A lone histidine sat amid the helical surface chosen as the binding site on this bacterial diguanylate cyclase, with hydrophobic and charged side chains around it.

Target sequence: MRGIVRILQSRMLKYNWVGFYMLDSSSPVLVLGPFEGAMTPHTRIPLNQGICGAAASTGKTVVVDDVSKDPRYLACSLETKSEIVVPLFASGRVVGELDIDSHFPAAFGQDDRDLVEHCAALVGKRLEAEMKKK

Starting minibinder, 63 residues: LGAELRRFILESREIAERIRARNGHTPAAQRAIDAGIEVIEFLFGEELTPENRQILREIRNAQ

Co-folded model of the target and the binder:
């Protein structure tokens, strides 16, 4: 998972923070996993909070073109202007999410959504496959 | 997994075609396509058949 965040953050000029949150279903909360970019205080996010909570609870991608106008946004950085959050599925269940922040407003168009959703699906399939190896 | 990996690779081809259709052969389009292929290679590199690797190479180099 760390390699994925590095690839996306380094290749995509507007992807200023890339990270995974993993679902701890016992709480439930989203727990910060691997990331590239600035440190964030949001290491555990309840499913009823934030843009990440919305993506995990609905199982659908959330794209925010202007975080300053979205009351769900949990301020990680003053520099963040837009965000995309894509749920990760393994064995038909949400197991986490891929979260990307940009310092540019409306950074995530259809091309970005297509790319990030595909990456999330690949990660989900790899996770599912690793669970089956034993 | 092999059949599902082949499906993901063909989906990557479709995504690359859409990106190029919207943008042409720009550096930004190529960066997005390259990022997607690198993710596949990172996650599934040891499971890629020669056929699947050829498909990925063709996606990267399509004109």
């Amino acid at each position: 998972m760390r390699g994925i965040v590095r690839i996306l953050q380094s290749r995509m000029l507007k992807y200023n923070w890339v990270g995974f949150y993993m679902l701890d279903s016992s709480s439930p909360v989203l727990v910060l996993g691997p990331f590239e970019g600035a440190m964030t205080p949001h290491t555990r996010i309840p499913l009823n909070q934030g843009i990440c909570g919305a993506a995990a609870s609905t199982g659908k991608t959330v794209v925010v073109d202007d975080v300053s106008k979205d009351p769900r946004y949990l301020a990680c950085s003053l520099e963040t202007k837009s965000e995309i959050v894509v749920p990760l599925f393994a064995s038909g269940r949400v197991v986490g999410e891929l979260d990307i922040d940009s310092h540019f407003p409306a950074a995530f168009g259809q091309d970005d959504r297509d790319l990030v959703e595909h990456c999330a699906a690949l990660v989900g399939k790899r996770l599912e496959a690793e669970m089956k190896k034993k | 997994l092999g059949a599902e990996l082949r499906r993901f690779i063909l989906e990557s081809r479709e995504i690359a075609e859409r990106i190029r259709a919207r943008n042409g052969h720009t550096p930004a389009a190529q960066r997005a396509i390259d990022a997607g292929i690198e993710v596949i290679e990172f996650l599934f590199g040891e499971e890629l058949t020669p056929e699947n690797r050829q498909i990925l190479r063709e996606i990267r180099n399509a004109q």

Binder helix 1 ran past that histidine, target H118, reaching from D111 to K125. Binder helix 2 covered the target's I4, I7 and L122 and paired with its arginines R11 and R126. All structures and binding effects here were computed, not measured. Each step made one or more swaps in the parent, the best design up to that point.

## Step 1: E11→D + R18→K

Binder E11 lay against target H118, and binder R18 formed a salt bridge with target D114. The predicted verdict was an equivalent binder, and the parent stayed. Both shorter side chains only grazed their former partners, which suggested that neither contact was essential.

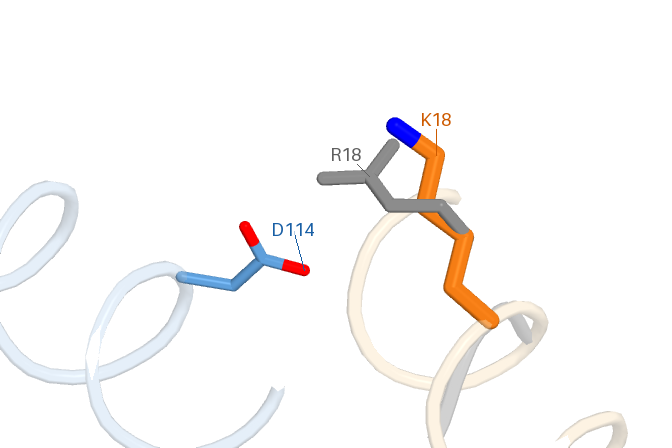
R18→K beside target D114, with the old side chain gray, the new one orange and target residues blue. The close-ups each come from a single predicted structure, whose polar contacts are dashed; the text follows the consensus of the predictions, so the two can differ.

## Step 2: F42→Y + F44→M

Binder F42 covered target G3, I4 and I7, while F44 met target L122, K125 and R126. The computed effect on binding was neutral, and neither swap was kept. Y42 added a hydrogen bond to the target's G3 backbone, whereas M44 only brushed L122 and R126. A gain may have offset a loss, or both changes may have mattered little.

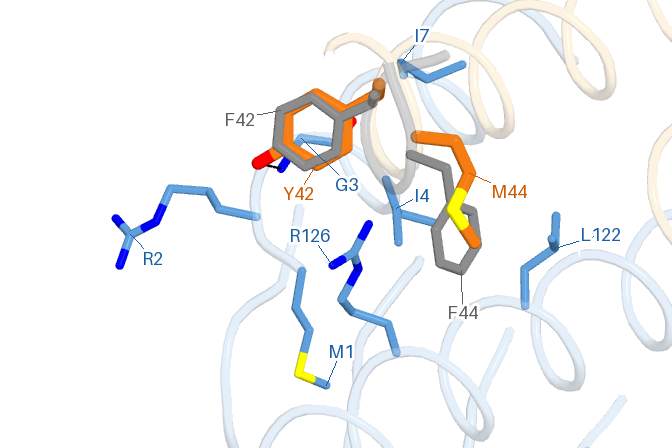
F42→Y + F44→M with target G3, I4, I7, L122 and R126.

## Step 3: V39→A

Binder V39 nestled against target I4, I7 and C119. The variant's predicted binding paralleled the parent's, so valine stayed. Alanine made only faint contact with those residues and L122, implying that this hydrophobic patch did not need to be tightly filled here.

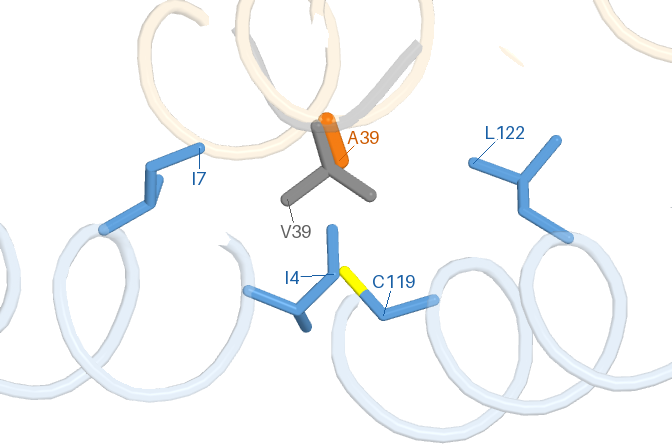
V39→A among target I4, I7, C119 and L122.

## Step 4: E38→Q

Binder E38 rested on target I7 and R11, forming a salt bridge with the arginine. The swap seemed not to matter for modelled binding and was dropped. Glutamine kept both neighbors and hydrogen-bonded to R11, so a neutral polar partner could apparently stand in for the charged one.

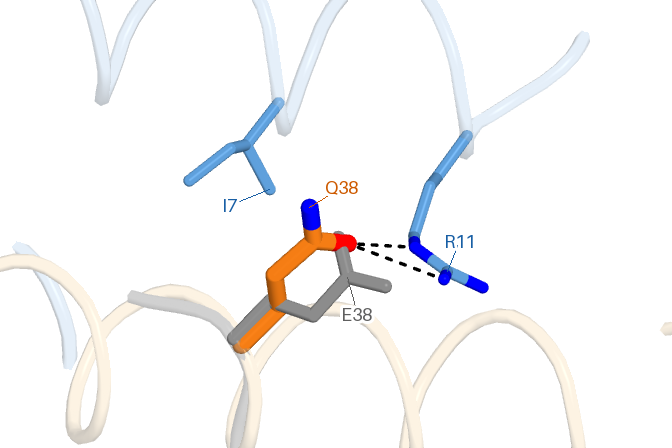
E38→Q beside target I7 and R11.

## Step 5: F42→E

The ring of binder F42 lay across target G3, I4 and I7. The prediction was an improved binder, which became the parent. Glutamate touched the same residues, while binder V39 lost contact with target I7, so the contacts did not explain the gain. Possibly a bulky aromatic ring suited this end of the target helix less well than a slimmer side chain.

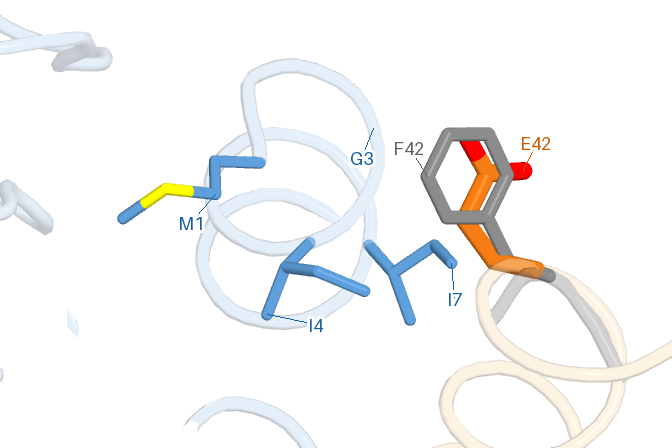
F42→E with target M1, G3, I4 and I7.

## Step 6: A35→V

Binder A35 touched target R11. The effect on predicted binding was neutral, and alanine remained. Valine's extra methyl groups also reached target M12 and L115, but other contacts slipped, including the backbone hydrogen bond between binder F8 and target H118. The added packing may have been offset by those adjustments.

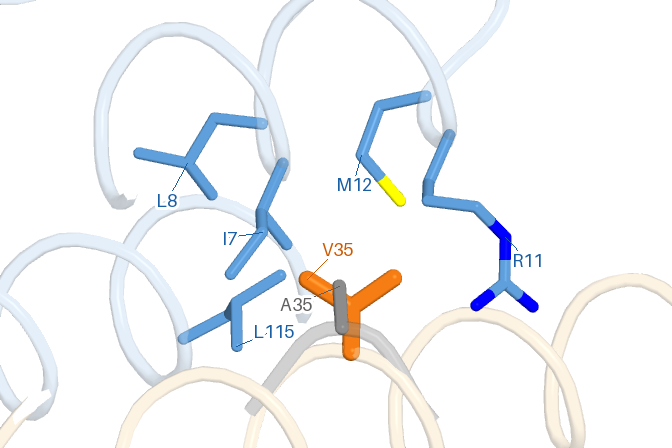
A35→V among target I7, L8, R11, M12 and L115.

## Step 7: I19→V

Binder I19 leaned on target D111. The variant matched the parent in computed binding and was set aside. Valine still reached D111, so isoleucine's extra carbon probably offered little beside a charged partner.

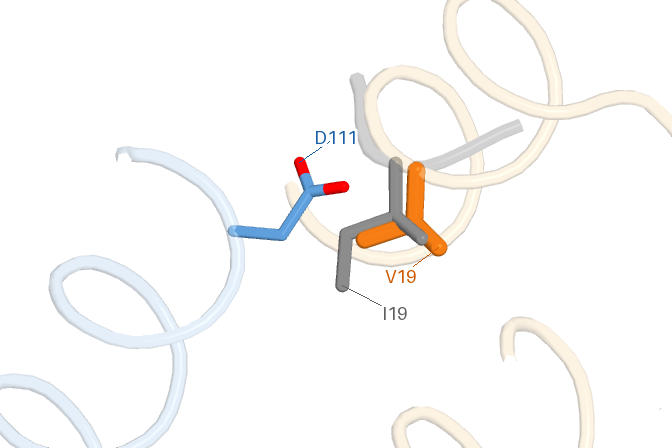
I19→V next to target D111.

## Step 8: V39→M

In this parent, binder V39 contacted target I4 and C119. The swap appeared to make no difference to predicted binding, and valine stayed. Methionine extended to target L8 and L115 as well, while binder F8 and S12 lost their hydrogen bonds to target H118. Taken with the alanine result, this suggested a position tolerant of nonpolar side chains of quite different sizes.

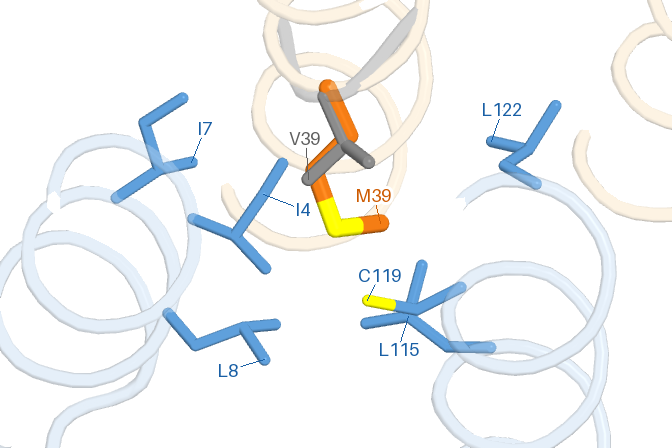
V39→M among target I4, L8, L115, C119 and their neighbors.

## Step 9: E4→D

Binder E4 lay along target K125 in a salt bridge. The computed verdict was an equivalent binder, leaving the parent unchanged. Aspartate preserved the pairing, presumably because the flexible lysine could accommodate a shorter acid.

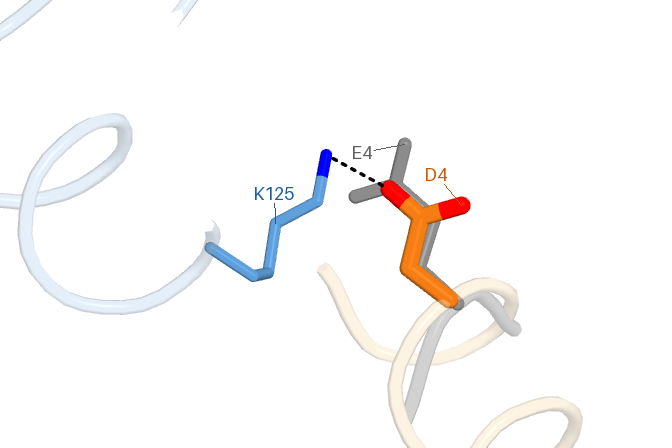
E4→D beside target K125.

## Step 10: E42→A

Binder E42 sat against target G3, I4 and I7. The modelled effect on binding was neutral, so glutamate was retained. Alanine merely skimmed I4 and I7. The earlier gain at this position therefore seemed to owe more to removing the ring than to adding a charge, a reading consistent with the lack of gain in the tyrosine-containing variant.

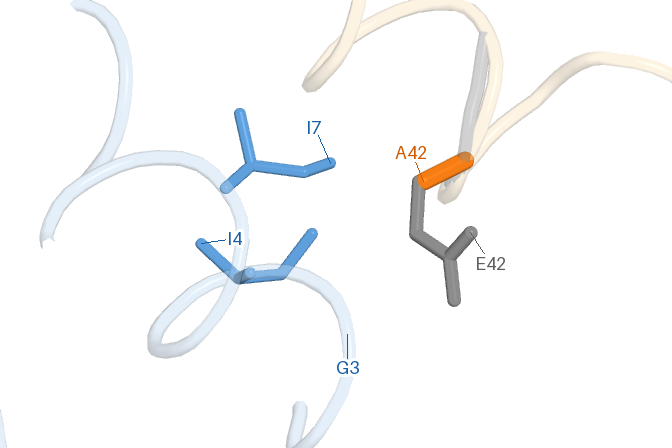
E42→A with target G3, I4 and I7.

## Step 11: R22→K

Binder R22 touched target Q110 and D111 and formed salt bridges with D111 and D114. Predicted binding stayed level with the parent's, and arginine remained. Lysine kept the positive charge but scarcely reached D111, so the bridges were probably worth less than they looked. Ion pairs near water often contribute little, because water competes for both partners.

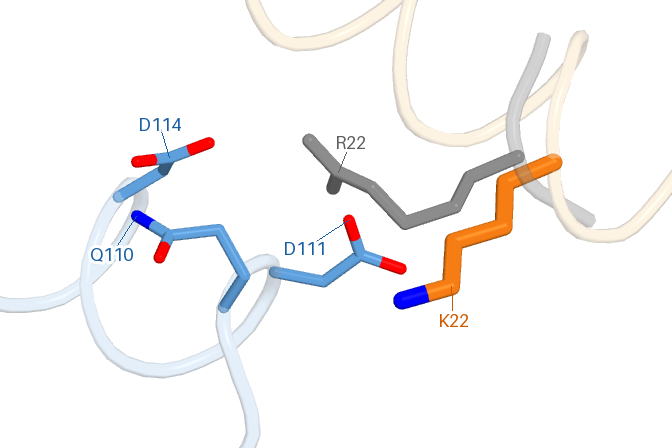
R22→K near target Q110, D111 and D114.

## Step 12: L1→K + E38→D

Binder L1 now rested on target K125, while E38 touched target I7 and paired with R11. Together the swaps seemed to help predicted binding, and both were carried forward. K1 had no lasting contact with the target, and D38 kept the I7 contact and the salt bridge. A shorter acid may have held that bridge with less loss of flexibility, or the exposed terminus may have preferred lysine. Neither swap was tried alone, so the credit could not be assigned.

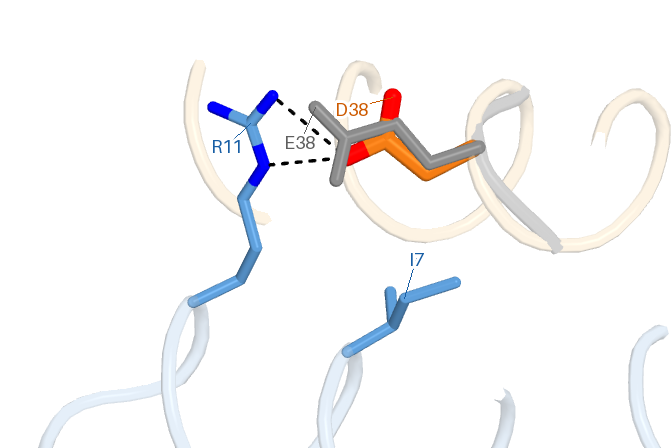
E38→D beside target I7 and R11.

## Step 13: R60→N

R60, on binder helix 3, stood near the equally positive target R11. The predicted verdict was an impaired binder, and the swap was discarded. Asparagine made no stable target contact, and binder I40 lost its hold on target L122. Relieving a repulsion would normally be expected to help, and the contacts gave no clear explanation. Arginine may have supported the binder's own fold.

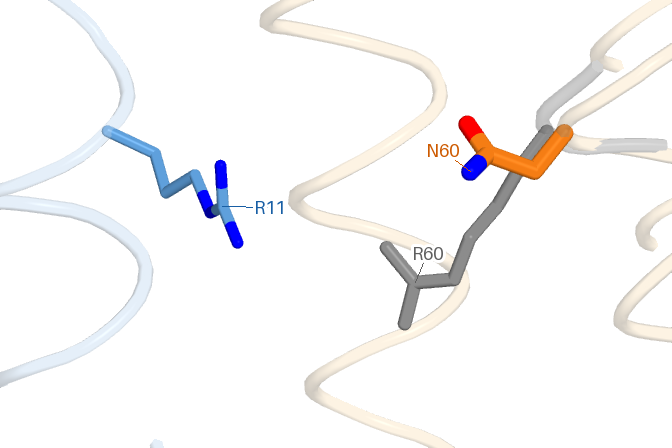
R60→N with target R11.

## Step 14: G36→E

Binder G36 made only glancing contact with target L115. The computed effect on binding was detrimental, so glycine stayed. Glutamate pressed against L115 and hydrogen-bonded to target H118, which also gained a bond from binder E11. Crowding a charged group against a leucine probably cost more than the new contacts returned.

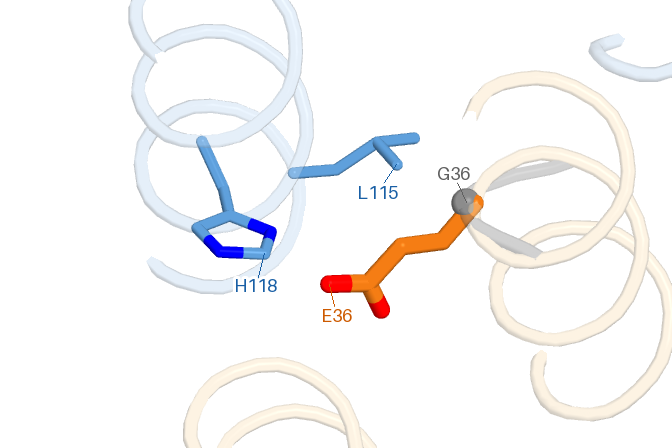
G36→E beside target L115 and H118.

## Step 15: R22→T

Binder R22 still touched target Q110 and bridged to D111 and D114. The variant's modelled binding paralleled the parent's, and it was not adopted. Threonine hardly reached D111 and carried no charge. Along with the lysine result, this implied that neither length nor charge was critical here.

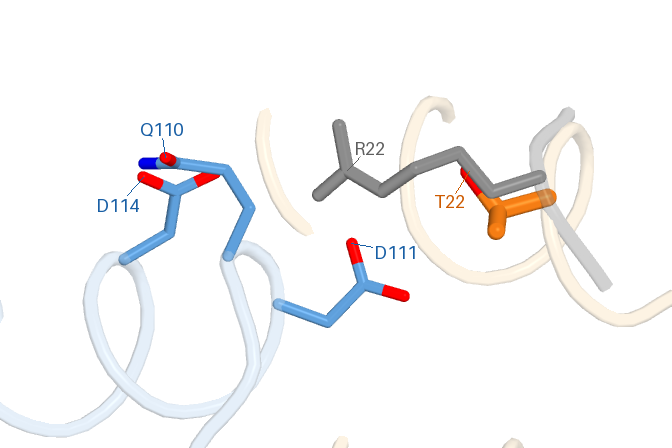
R22→T near target Q110, D111 and D114.

## Step 16: S12→A

Binder S12 lay against target H118, without the hydrogen bond it had made in the starting design. The swap appeared to help computed binding and entered the parent. Alanine only brushed the histidine, while the backbone hydrogen bond between binder F8 and H118 returned. Shedding a poorly satisfied hydroxyl may have been the benefit, since the F8 bond had also come and gone in neutral steps.

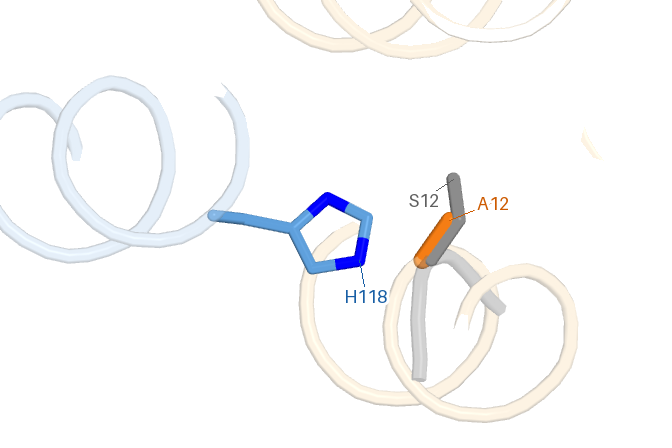
S12→A next to target H118.

## Step 17: G45→P

G45, near the end of binder helix 2, had no persistent target contact. The prediction was an equivalent binder, and glycine remained. Proline also stayed clear of the target, and its rigid ring was perhaps tolerated because the helix was already ending.

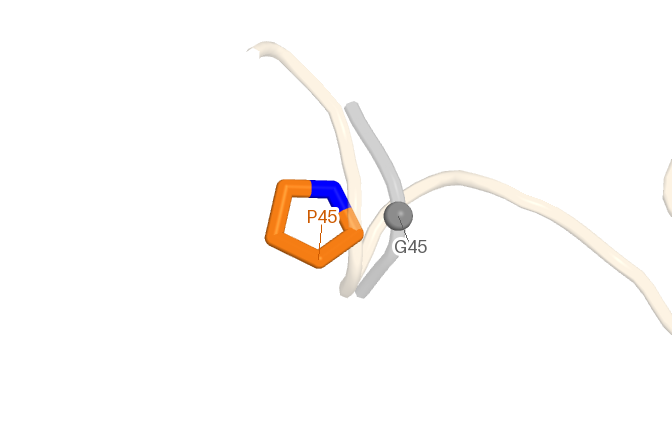
G45→P, with no target residue near enough to be drawn.

## Step 18: L43→V

Binder L43 fitted among target I4, L122, V123 and R126. The variant underperformed the parent in predicted binding and was dropped. Valine kept I4 and R126 but lost L122 and V123, and binder I40, E42 and F44 also shed contacts. Leucine's reach likely seated this stretch of helix across both target helices, which a shorter, beta-branched residue did less well.

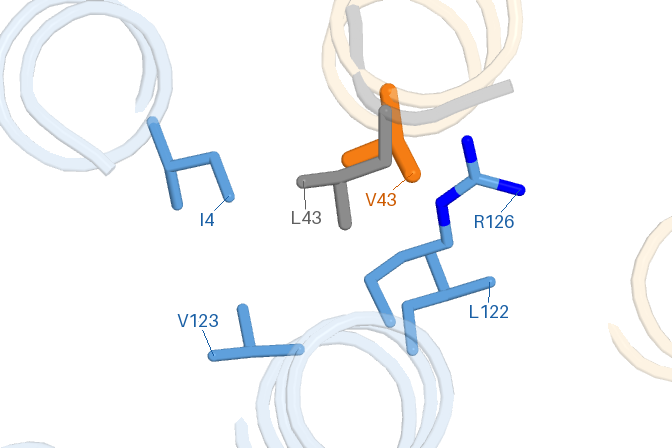
L43→V among target I4, L122, V123 and R126.

## Step 19: F8→Y

Binder F8 lay over target A121, L122 and K125 and shared a backbone hydrogen bond with H118. The effect on predicted binding was neutral, so phenylalanine stayed. Tyrosine retained only L122 and K125, and binder E4 lost its salt bridge to K125. New contacts from binder E11 to target H118 and from binder A35 to target L115 may have compensated.

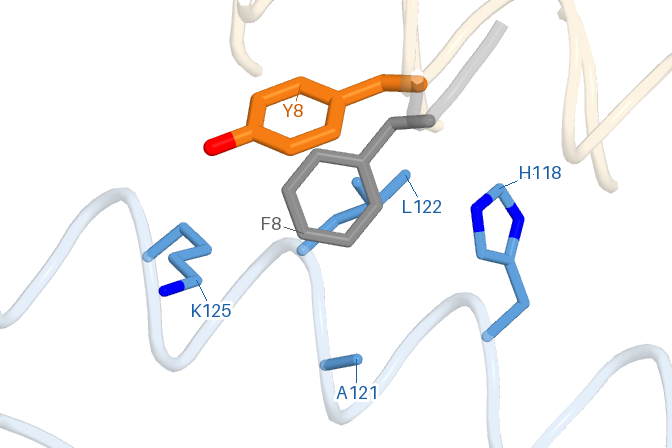
F8→Y with target H118, A121, L122 and K125.

## The final design

The best design emerged from step 16 and carried L1→K + S12→A + E38→D + F42→E. Its predicted binding was far better than that of the starting design, and its interface was modelled with confidence.

Final sequence: KGAELRRFILEAREIAERIRARNGHTPAAQRAIDAGIDVIEELFGEELTPENRQILREIRNAQ

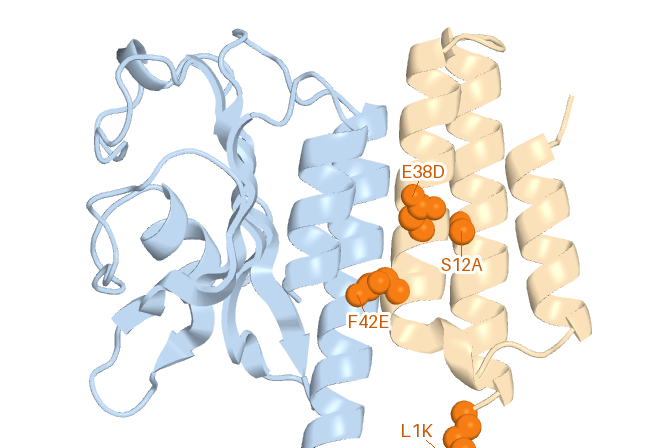
The final complex, with the target pale blue, the binder pale orange and side chains that differ from the start as orange spheres.

## What this target wanted

The predictions favored a hydrophobic center on binder helix 2, with V39, I40, L43 and F44 covering the target patch of I4, C119, L122 and V123. Leucine at 43 had the clearest support, whereas position 39 accepted smaller and larger nonpolar residues. On helix 1, either phenylalanine or tyrosine served at position 8, and alanine was preferred to serine at 12, facing target H118.

Around that center, binder acids met target bases: D34 and D38 paired with R11, E47 with R126, and E4 with K125. Binder R18 and R22 faced the target's aspartates but appeared replaceable. The predictions also favored glutamate or alanine at 42, and aspartate at 38 together with lysine at 1. They argued against phenylalanine at 42, shortening L43 to valine, placing glutamate at 36 against target L115, and trading R60 for asparagine. Extra contacts alone were no reliable sign of better predicted binding.